The starting design is a nanobody that sits with all three CDR loops against a largely helical patch of the divalent-cation tolerance protein CutA from the Microgenomates group. The structures and binding outcomes described here are all computed, not measured.

Target sequence: MITGRRSVTMYYQVFVSAENQTQANDIVEVIVGKKLASGGMITHGPSRFWWKGKIASVDYYNISLFTIEKKYRDLENEVRRISPEEVSMIWRIPLDANPEFFKWIDQSLA

Starting nanobody: QVQLVETGGGLVQPGGSLRLSCTASGFTFSYYRMNWVRQAPGKGLEWLSGISILLGTTYYADSVKGRFTISRDNAKNTLYLQMNSLQPDDTAVYFCARENYVKGRRIFDYWGQGTQVTVSS

Backbone model:
């Protein structure tokens, strides 16, 4: 029952932190511009984090990106190069979505 | 081997215009934000202008805003700087530079050799 499924594309939503609008814009511009993600959305808002024993209260940025498995390592490496943060938050979740969305991702990253 | 080559410098009278070109090779030009920087005699480096990757958004130092226009032609791997209303204080060596990041800092990792612009009456 083993198939040739090793060529199946895995899709991800990737999240990346940023400290301010300029930093978030720079990350999206480079990542999308290098075709490491098909697109990116930036959100921000009041945030609370435990940081060095205290609650930090900050207006923090979250970048949402869409990509595929074969691009992810390069995406992460590039974010680590761009981001000045002591602890960059970079994570991904599997994306299960409508076929038109997947097609757009594939076409954008071709 | 990354290479940037500036051309178009020269002698011009005050109030005149010049167009600088920077031809890139050895890398995917469209993947990098590009910049113009100048160095006047006996002075440090002065950033003048930058142009983005995705939308071609342009940025200018206050000293040149309204007089200089940066542009790029990705098909020709060429960066441009149109300089109008030139004054003697614009006399400098003009460099194009490729922008990159190292450990979260924006840097210019490759530079051209520069082209001399001299504005004198």
């Amino acid at each position: 029952m083993i198939t040739g499924r090793r060529s199946v594309t895995m899709y991800y939503q990737v999240f990346v932190s940023a400290e301010n609008q300029t930093q978030a814009n720079d990350i999206v511009e480079v990542i999308v511009g290098k075709k490491l993600a098909s697109g990116g959305m930036i959100t921000h808002g009041p945030s609370r984090f435990w940081w060095k024993g205290k609650i930090a209260s900050v207006d923090y940025y979250n970048i949402s990106l869409f990509t595929i498995e074969k691009k992810y390592r390069d995406l992460e490496n590039e974010v680590r190069r761009i981001s000045p943060e002591e602890v960059s938050m970079i994570w991904r979740i599997p994306l299960d979505a409508n076929p038109e969305f997947f097609k757009w991702i594939d076409q954008s990253l071709a | 081997q990354v290479q940037l080559v500036e051309t178009g410098g020269g002698l011009v009278q005050p109030g005149g215009s010049l167009r600088l070109s920077c031809t890139a090779s050895g890398f995917t030009f469209s993947y990098y934000r590009m910049n113009w920087v100048r160095q006047a005699p006996g002075k440090g480096l002065e950033w003048l202008s930058g142009i983005s990757i995705l939308l071609g958004t342009t940025y200018y130092a206050d000293s040149v805003k309204g007089r200089f226009t940066i542009s790029r032609d990705n098909a020709k791997n060429t960066l441009y700087l149109q300089m109008n209303s030139l004054q003697p204080d614009d006399t400098a060596v003009y460099f194009c530079a490729r922008e990159n990041y190292v450990k979260g800092r924006r840097i210019f990792d490759y530079w051209g050799q520069g082209t001399q612009v001299t504005v004198s009456s």

Residues are numbered sequentially along each chain, without an antibody scheme. In CDR1, Tyr31 rests against target Lys34, and Arg33 forms a salt bridge with target Asp26. In CDR2, Ser52 and the Ile53 backbone hydrogen-bond to target Glu29, while Ile53 and Leu54 cover the adjoining helix surface. In CDR3, Tyr101 and Arg106 engage target Asp26, and Gly104 pairs with the backbone of target Arg81.

## Step 1: Leu54

Lysine in place of Leu54 scores far below the starting design. Leucine lies against target Glu29, Val32 and Gly33, whereas the lysine variant cannot be placed reliably. Nonpolar packing seems to matter more here than a possible charge pair with Glu29.

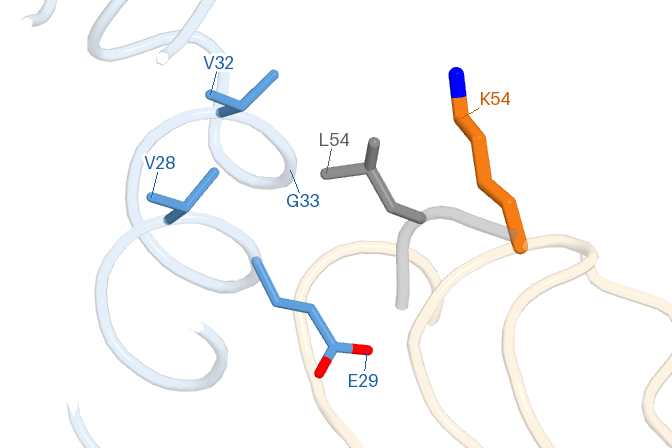
Lysine (orange) in place of Leu54 (gray), overlaid on the earlier pose, with target Val28, Glu29, Val32 and Gly33 in blue. Only one of the repeated predictions is pictured each time, with dashes for its possible hydrogen bonds; some don't hold up in repeat predictions, and the text doesn't count them.

## Step 2: Asn100

With aspartate in place of Asn100, computed binding goes up sharply. Asparagine only grazes target Arg81, but the similarly sized aspartate forms a salt bridge with it, which probably explains the gain. This variant becomes the running best.

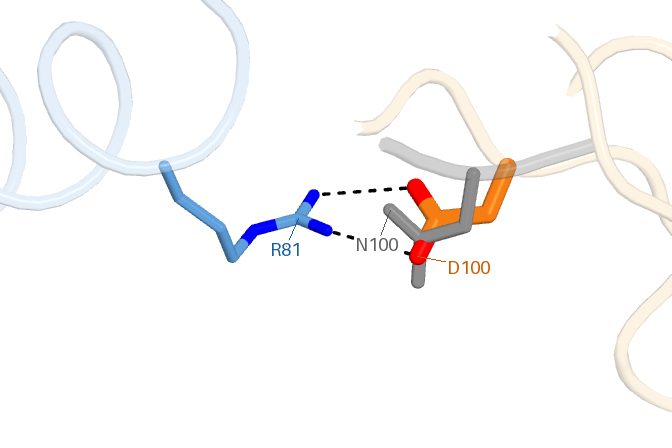
Aspartate in place of Asn100, beside target Arg81.

## Step 3: Asp100

Predicted affinity decreases greatly with tyrosine in place of Asp100. A bulky, neutral ring cannot reproduce the salt bridge to target Arg81, and no dependable binding arrangement emerges. Aspartate stays.

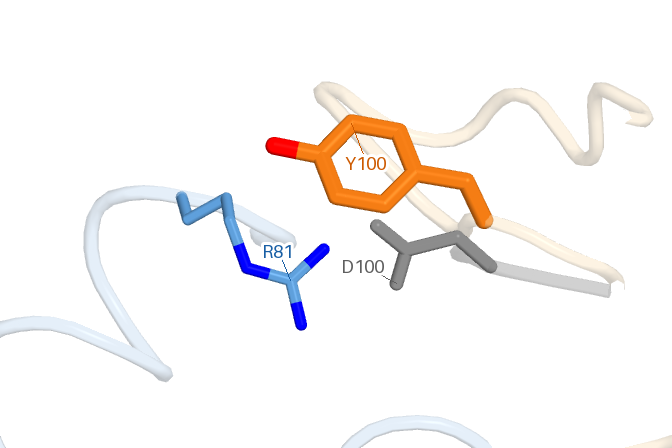
Tyrosine in place of Asp100, with target Arg81.

## Step 4: Tyr31

Glutamine in place of Tyr31 scores far below the running best. In that design, tyrosine lies over target Gly33 and Lys34 and hydrogen-bonds to the Lys34 backbone. With glutamine the complex is uncertain, suggesting that a flexible polar chain cannot stand in for the ring.

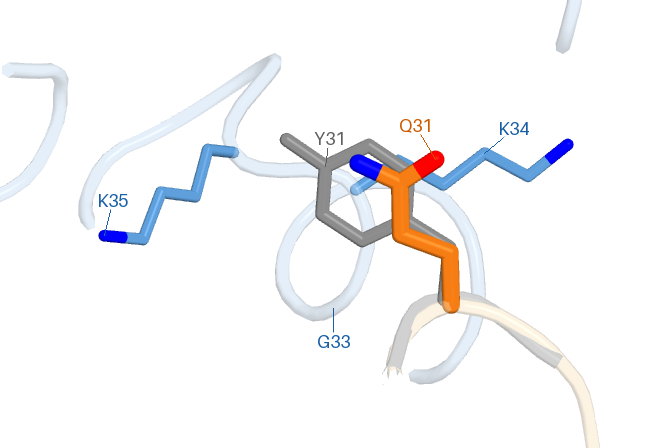
Glutamine in place of Tyr31, with target Gly33, Lys34 and Lys35.

## Step 5: Lys103

With asparagine in place of Lys103, predicted binding is greatly reduced. Lysine hydrogen-bonds to the backbone of target Arg80, while its main chain pairs with target Arg81 and Ile82. The variant has no reliable placement, perhaps because asparagine is too short to reach Arg80.

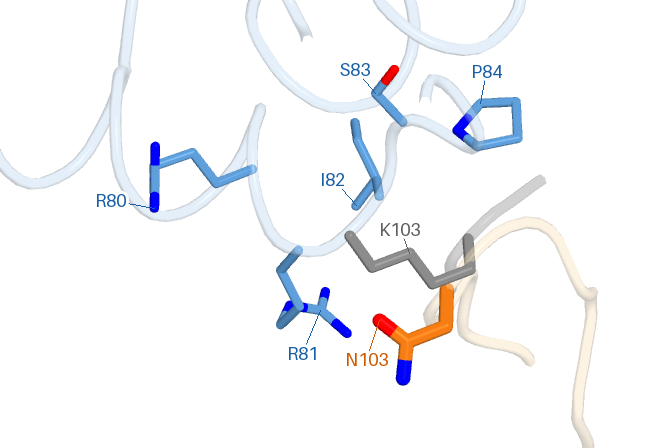
Asparagine in place of Lys103, overlaid on the earlier pose beside target Arg80 through Pro84.

## Step 6: Tyr31

Phenylalanine in place of Tyr31 leaves predicted binding essentially unchanged. The ring still meets target Lys34, although the hydrogen bond and the contact with target Gly33 disappear. Set beside the glutamine result, this suggests that the ring matters more than the hydroxyl. The running best keeps tyrosine.

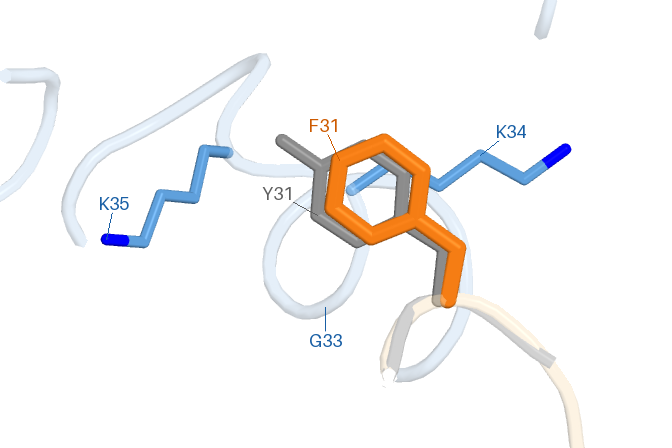
Phenylalanine in place of Tyr31, with target Gly33, Lys34 and Lys35.

## Step 7: Tyr101

Computed binding goes down steeply with aspartate in place of Tyr101. Tyrosine fits against target Asp26, Val30 and Ile82. Aspartate keeps the Ile82 contact and adds a backbone hydrogen bond to target Arg81, but leaves Val30 and brings a negative charge near Asp26, where repulsion is likely.

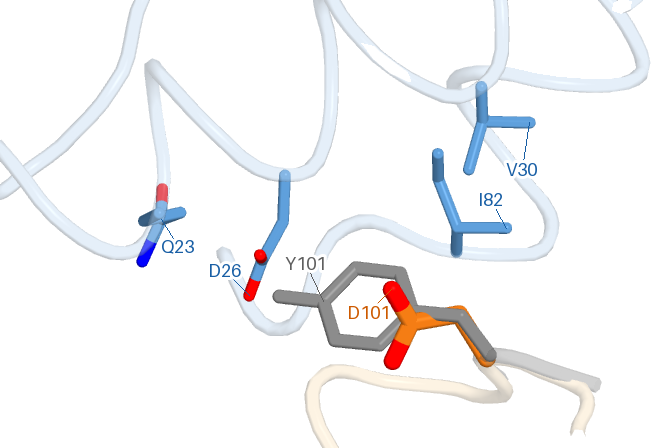
Aspartate in place of Tyr101, among target Gln23, Asp26, Val30 and Ile82.

## Step 8: Val102

Glutamate in place of Val102 scores below the running best. Valine brushes target Arg81 and Ile82, and glutamate only Arg81, so the cause may lie elsewhere. Despite some new contacts, binder Tyr31 and Lys103 lose hydrogen bonds to the target backbone, and binder Asp100 approaches the like-charged target Glu78.

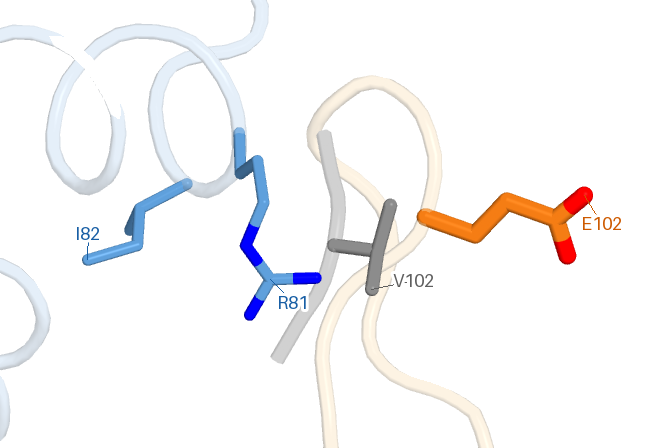
Glutamate in place of Val102, near target Arg81 and Ile82.

## Step 9: Ile53 and Leu54

With proline in place of Ile53 and phenylalanine in place of Leu54, predicted affinity decreases. Proline, which has no backbone NH, loses the hydrogen bond to target Glu29 and scarcely meets it. Phenylalanine holds none of leucine's contacts with the helix. Either substitution could be responsible.

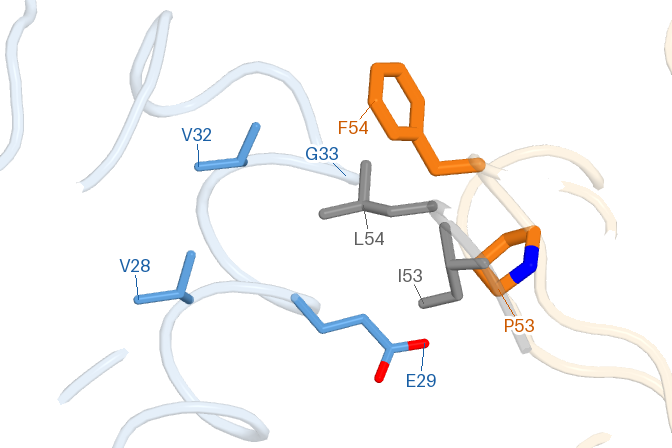
Proline in place of Ile53 and phenylalanine in place of Leu54, with target Glu29, Val32 and Gly33.

## Step 10: Tyr31 and Asp100

A variant with asparagine in place of Tyr31 and tyrosine in place of Asp100 scores far below the running best. It gives up both the ring against target Lys34 and the charge facing target Arg81, and its position is unresolved. Tyr100 is already damaging alone, so the asparagine's share is unknown.

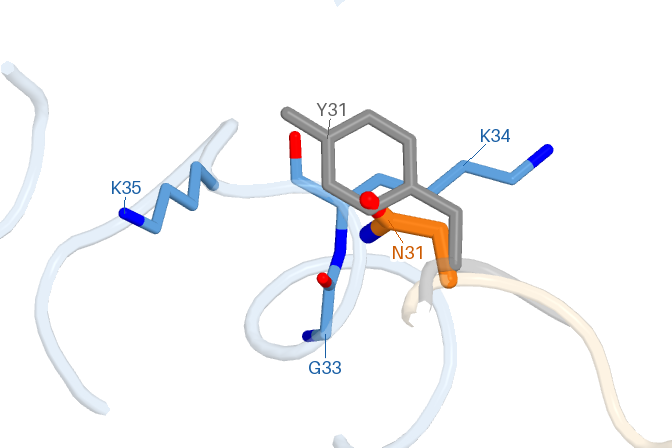
Asparagine in place of Tyr31, overlaid on the earlier pose beside target Gly33, Lys34 and Lys35.

## Step 11: Tyr101 and Phe108

With leucine in place of both Tyr101 and Phe108, predicted binding is improved. Leu101 retains packing against target Asp26 and Ile82, loses that against Val30, and adds a backbone hydrogen bond to target Arg81. Neither residue at binder position 108 makes a lasting target contact, but the two effects cannot be separated. Both leucines enter the running best.

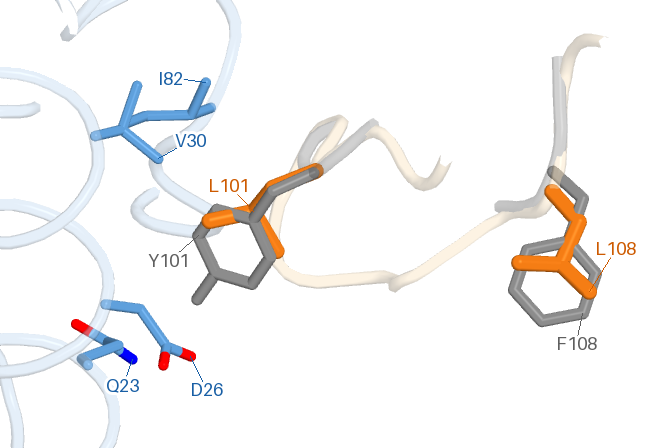
Leucines in place of Tyr101 and Phe108, with target Gln23, Asp26, Val30 and Ile82.

## Step 12: Val102 and Arg106

With tryptophan in place of Val102 and lysine in place of Arg106, computed binding goes down. Tryptophan, like valine, only skims target Arg81 and Ile82. Lysine keeps the charge but loses the salt bridges that arginine's forked tip makes with target Asp26 and Glu29. That loss is a plausible cause, though neither substitution is tested alone.

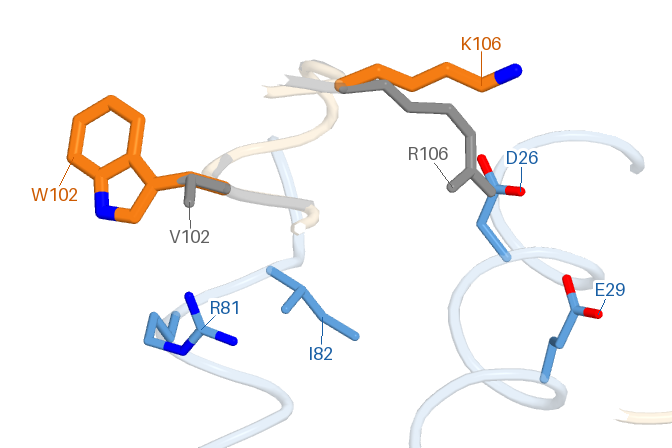
Tryptophan in place of Val102 and lysine in place of Arg106, with target Asp26, Glu29, Arg81 and Ile82.

## Step 13: Gly104

Valine in place of Gly104 greatly reduces predicted binding. The backbone bond to target Ile82 survives and valine adds contacts with target Gln23 and Pro84, but binder Tyr31 and Leu54 both lose touch with target Gly33. A branched side chain here may nudge the other loops out of position.

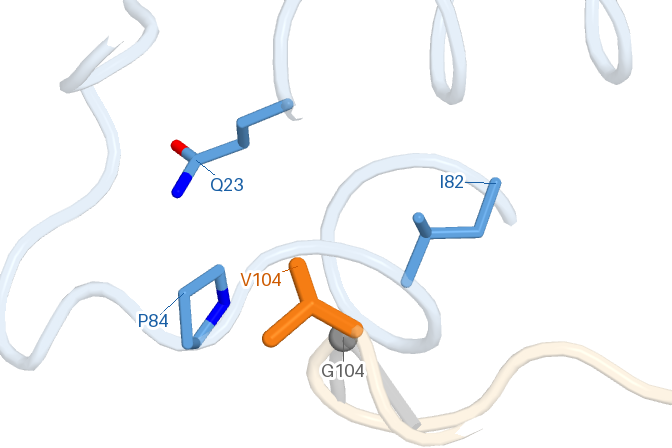
Valine in place of Gly104, near target Gln23, Ile82 and Pro84.

## Step 14: Arg106

Predicted affinity increases with tryptophan in place of Arg106. The two salt bridges give way to a hydrogen bond with target Asp26 and packing across target Asp26, Glu29 and Val30. Binder Arg33 now bridges to Asp26, so the design appears to gain a broad ring contact while retaining charge pairing. Trp106 joins the running best.

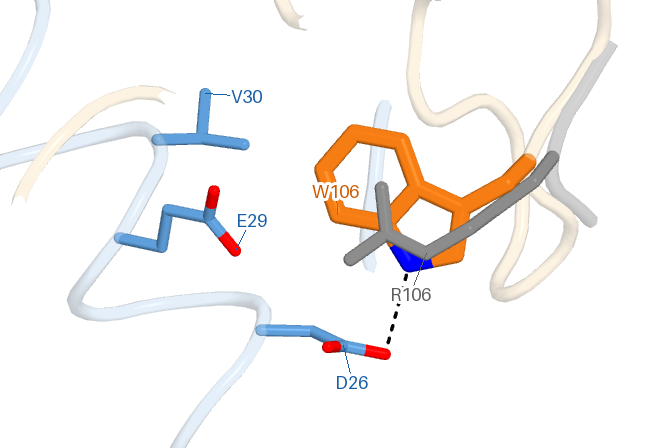
Tryptophan in place of Arg106, with target Asp26, Glu29 and Val30.

## Step 15: Lys103 and Trp106

Tryptophan in place of Lys103, combined with arginine in place of Trp106, scores far below the running best. Trp103 keeps the main-chain pairing but loses the bond to target Arg80. Arg106 regains its salt bridges, while binder Arg33 loses its own and binder Leu101 sheds contacts. The drop exceeds the preceding gain, suggesting that both substitutions contribute.

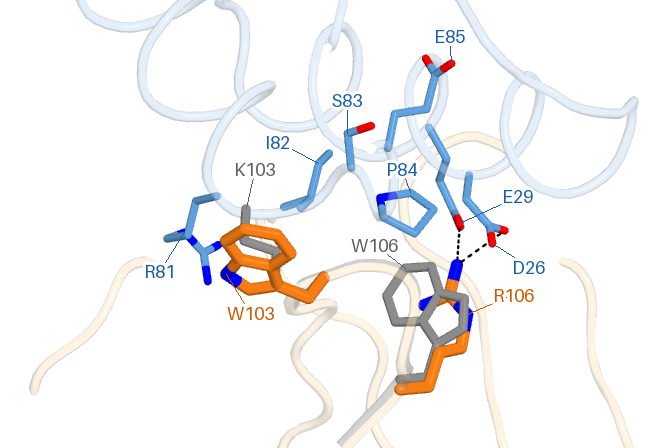
Tryptophan in place of Lys103 and arginine in place of Trp106, with target Asp26, Glu29 and Arg81 through Glu85.

## Step 16: Tyr31 and Asp100

With glutamine in place of Tyr31 and arginine in place of Asp100, computed binding goes down sharply. No trustworthy complex is predicted. Glutamine again removes the ring from target Gly33 and Lys34, and arginine would be expected to repel target Arg81, the aspartate's partner.

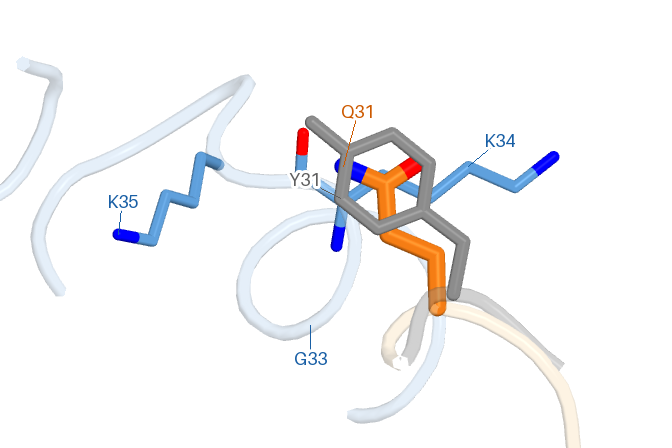
Glutamine in place of Tyr31, overlaid on the earlier pose beside target Gly33, Lys34 and Lys35.

## Step 17: Leu101

Predicted binding is reduced by glycine in place of Leu101. The backbone hydrogen bond to target Arg81 persists, but leucine's packing, which in the running best spans target Asp26, Val30 and Ile82, is gone. This space apparently needs a side chain to fill it.

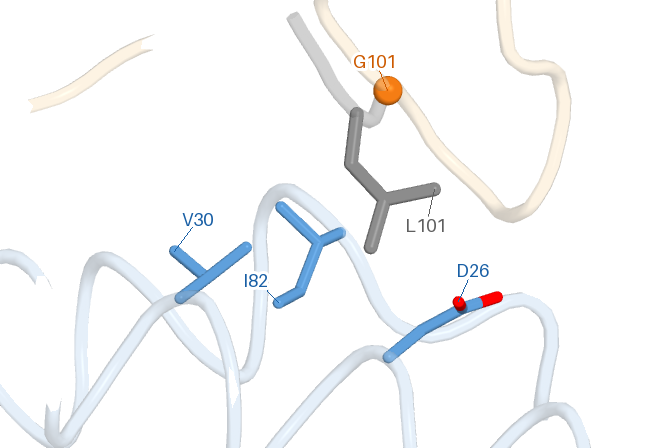
Glycine in place of Leu101, with target Asp26, Val30 and Ile82.

## The final design and the target's preferences

The best design overall comes from step 14. It carries Asp100, Leu101, Trp106 and Leu108, and its predicted binding is greatly improved over the start.

Final nanobody: QVQLVETGGGLVQPGGSLRLSCTASGFTFSYYRMNWVRQAPGKGLEWLSGISILLGTTYYADSVKGRFTISRDNAKNTLYLQMNSLQPDDTAVYFCAREDLVKGRWILDYWGQGTQVTVSS

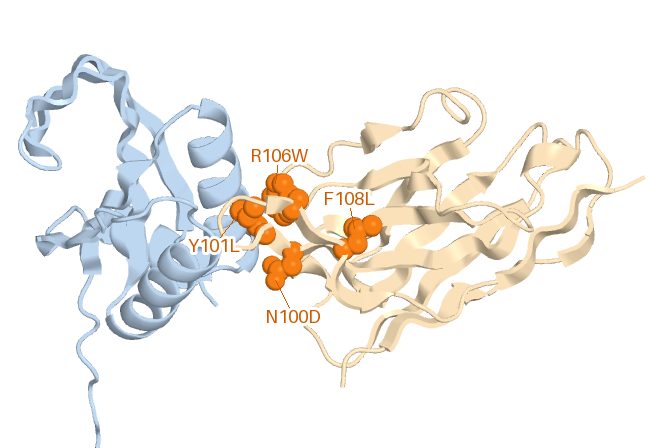
The final complex, with the target pale blue, the binder pale orange and side chains that differ from the start as orange spheres.

The predictions favor a binder that matches two oppositely charged areas, with Asp100 facing target Arg81 and Arg33 facing target Asp26 and Glu29. Around target Val30, they favor a sizeable nonpolar side chain at binder position 101 and tryptophan at 106. Further along that helix, they favor an aromatic ring at binder position 31 and retaining the aliphatic pair Ile53 and Leu54. Binder Lys103 and Gly104 hold CDR3 along the backbone of target Arg80 to Ile82.

On the binder, the predictions disfavor losing the acid at 100, adding one at 101 or 102, and emptying position 101. They also weigh against polar replacements at 31 or 54, a shorter side chain at 103, and branched bulk at 104.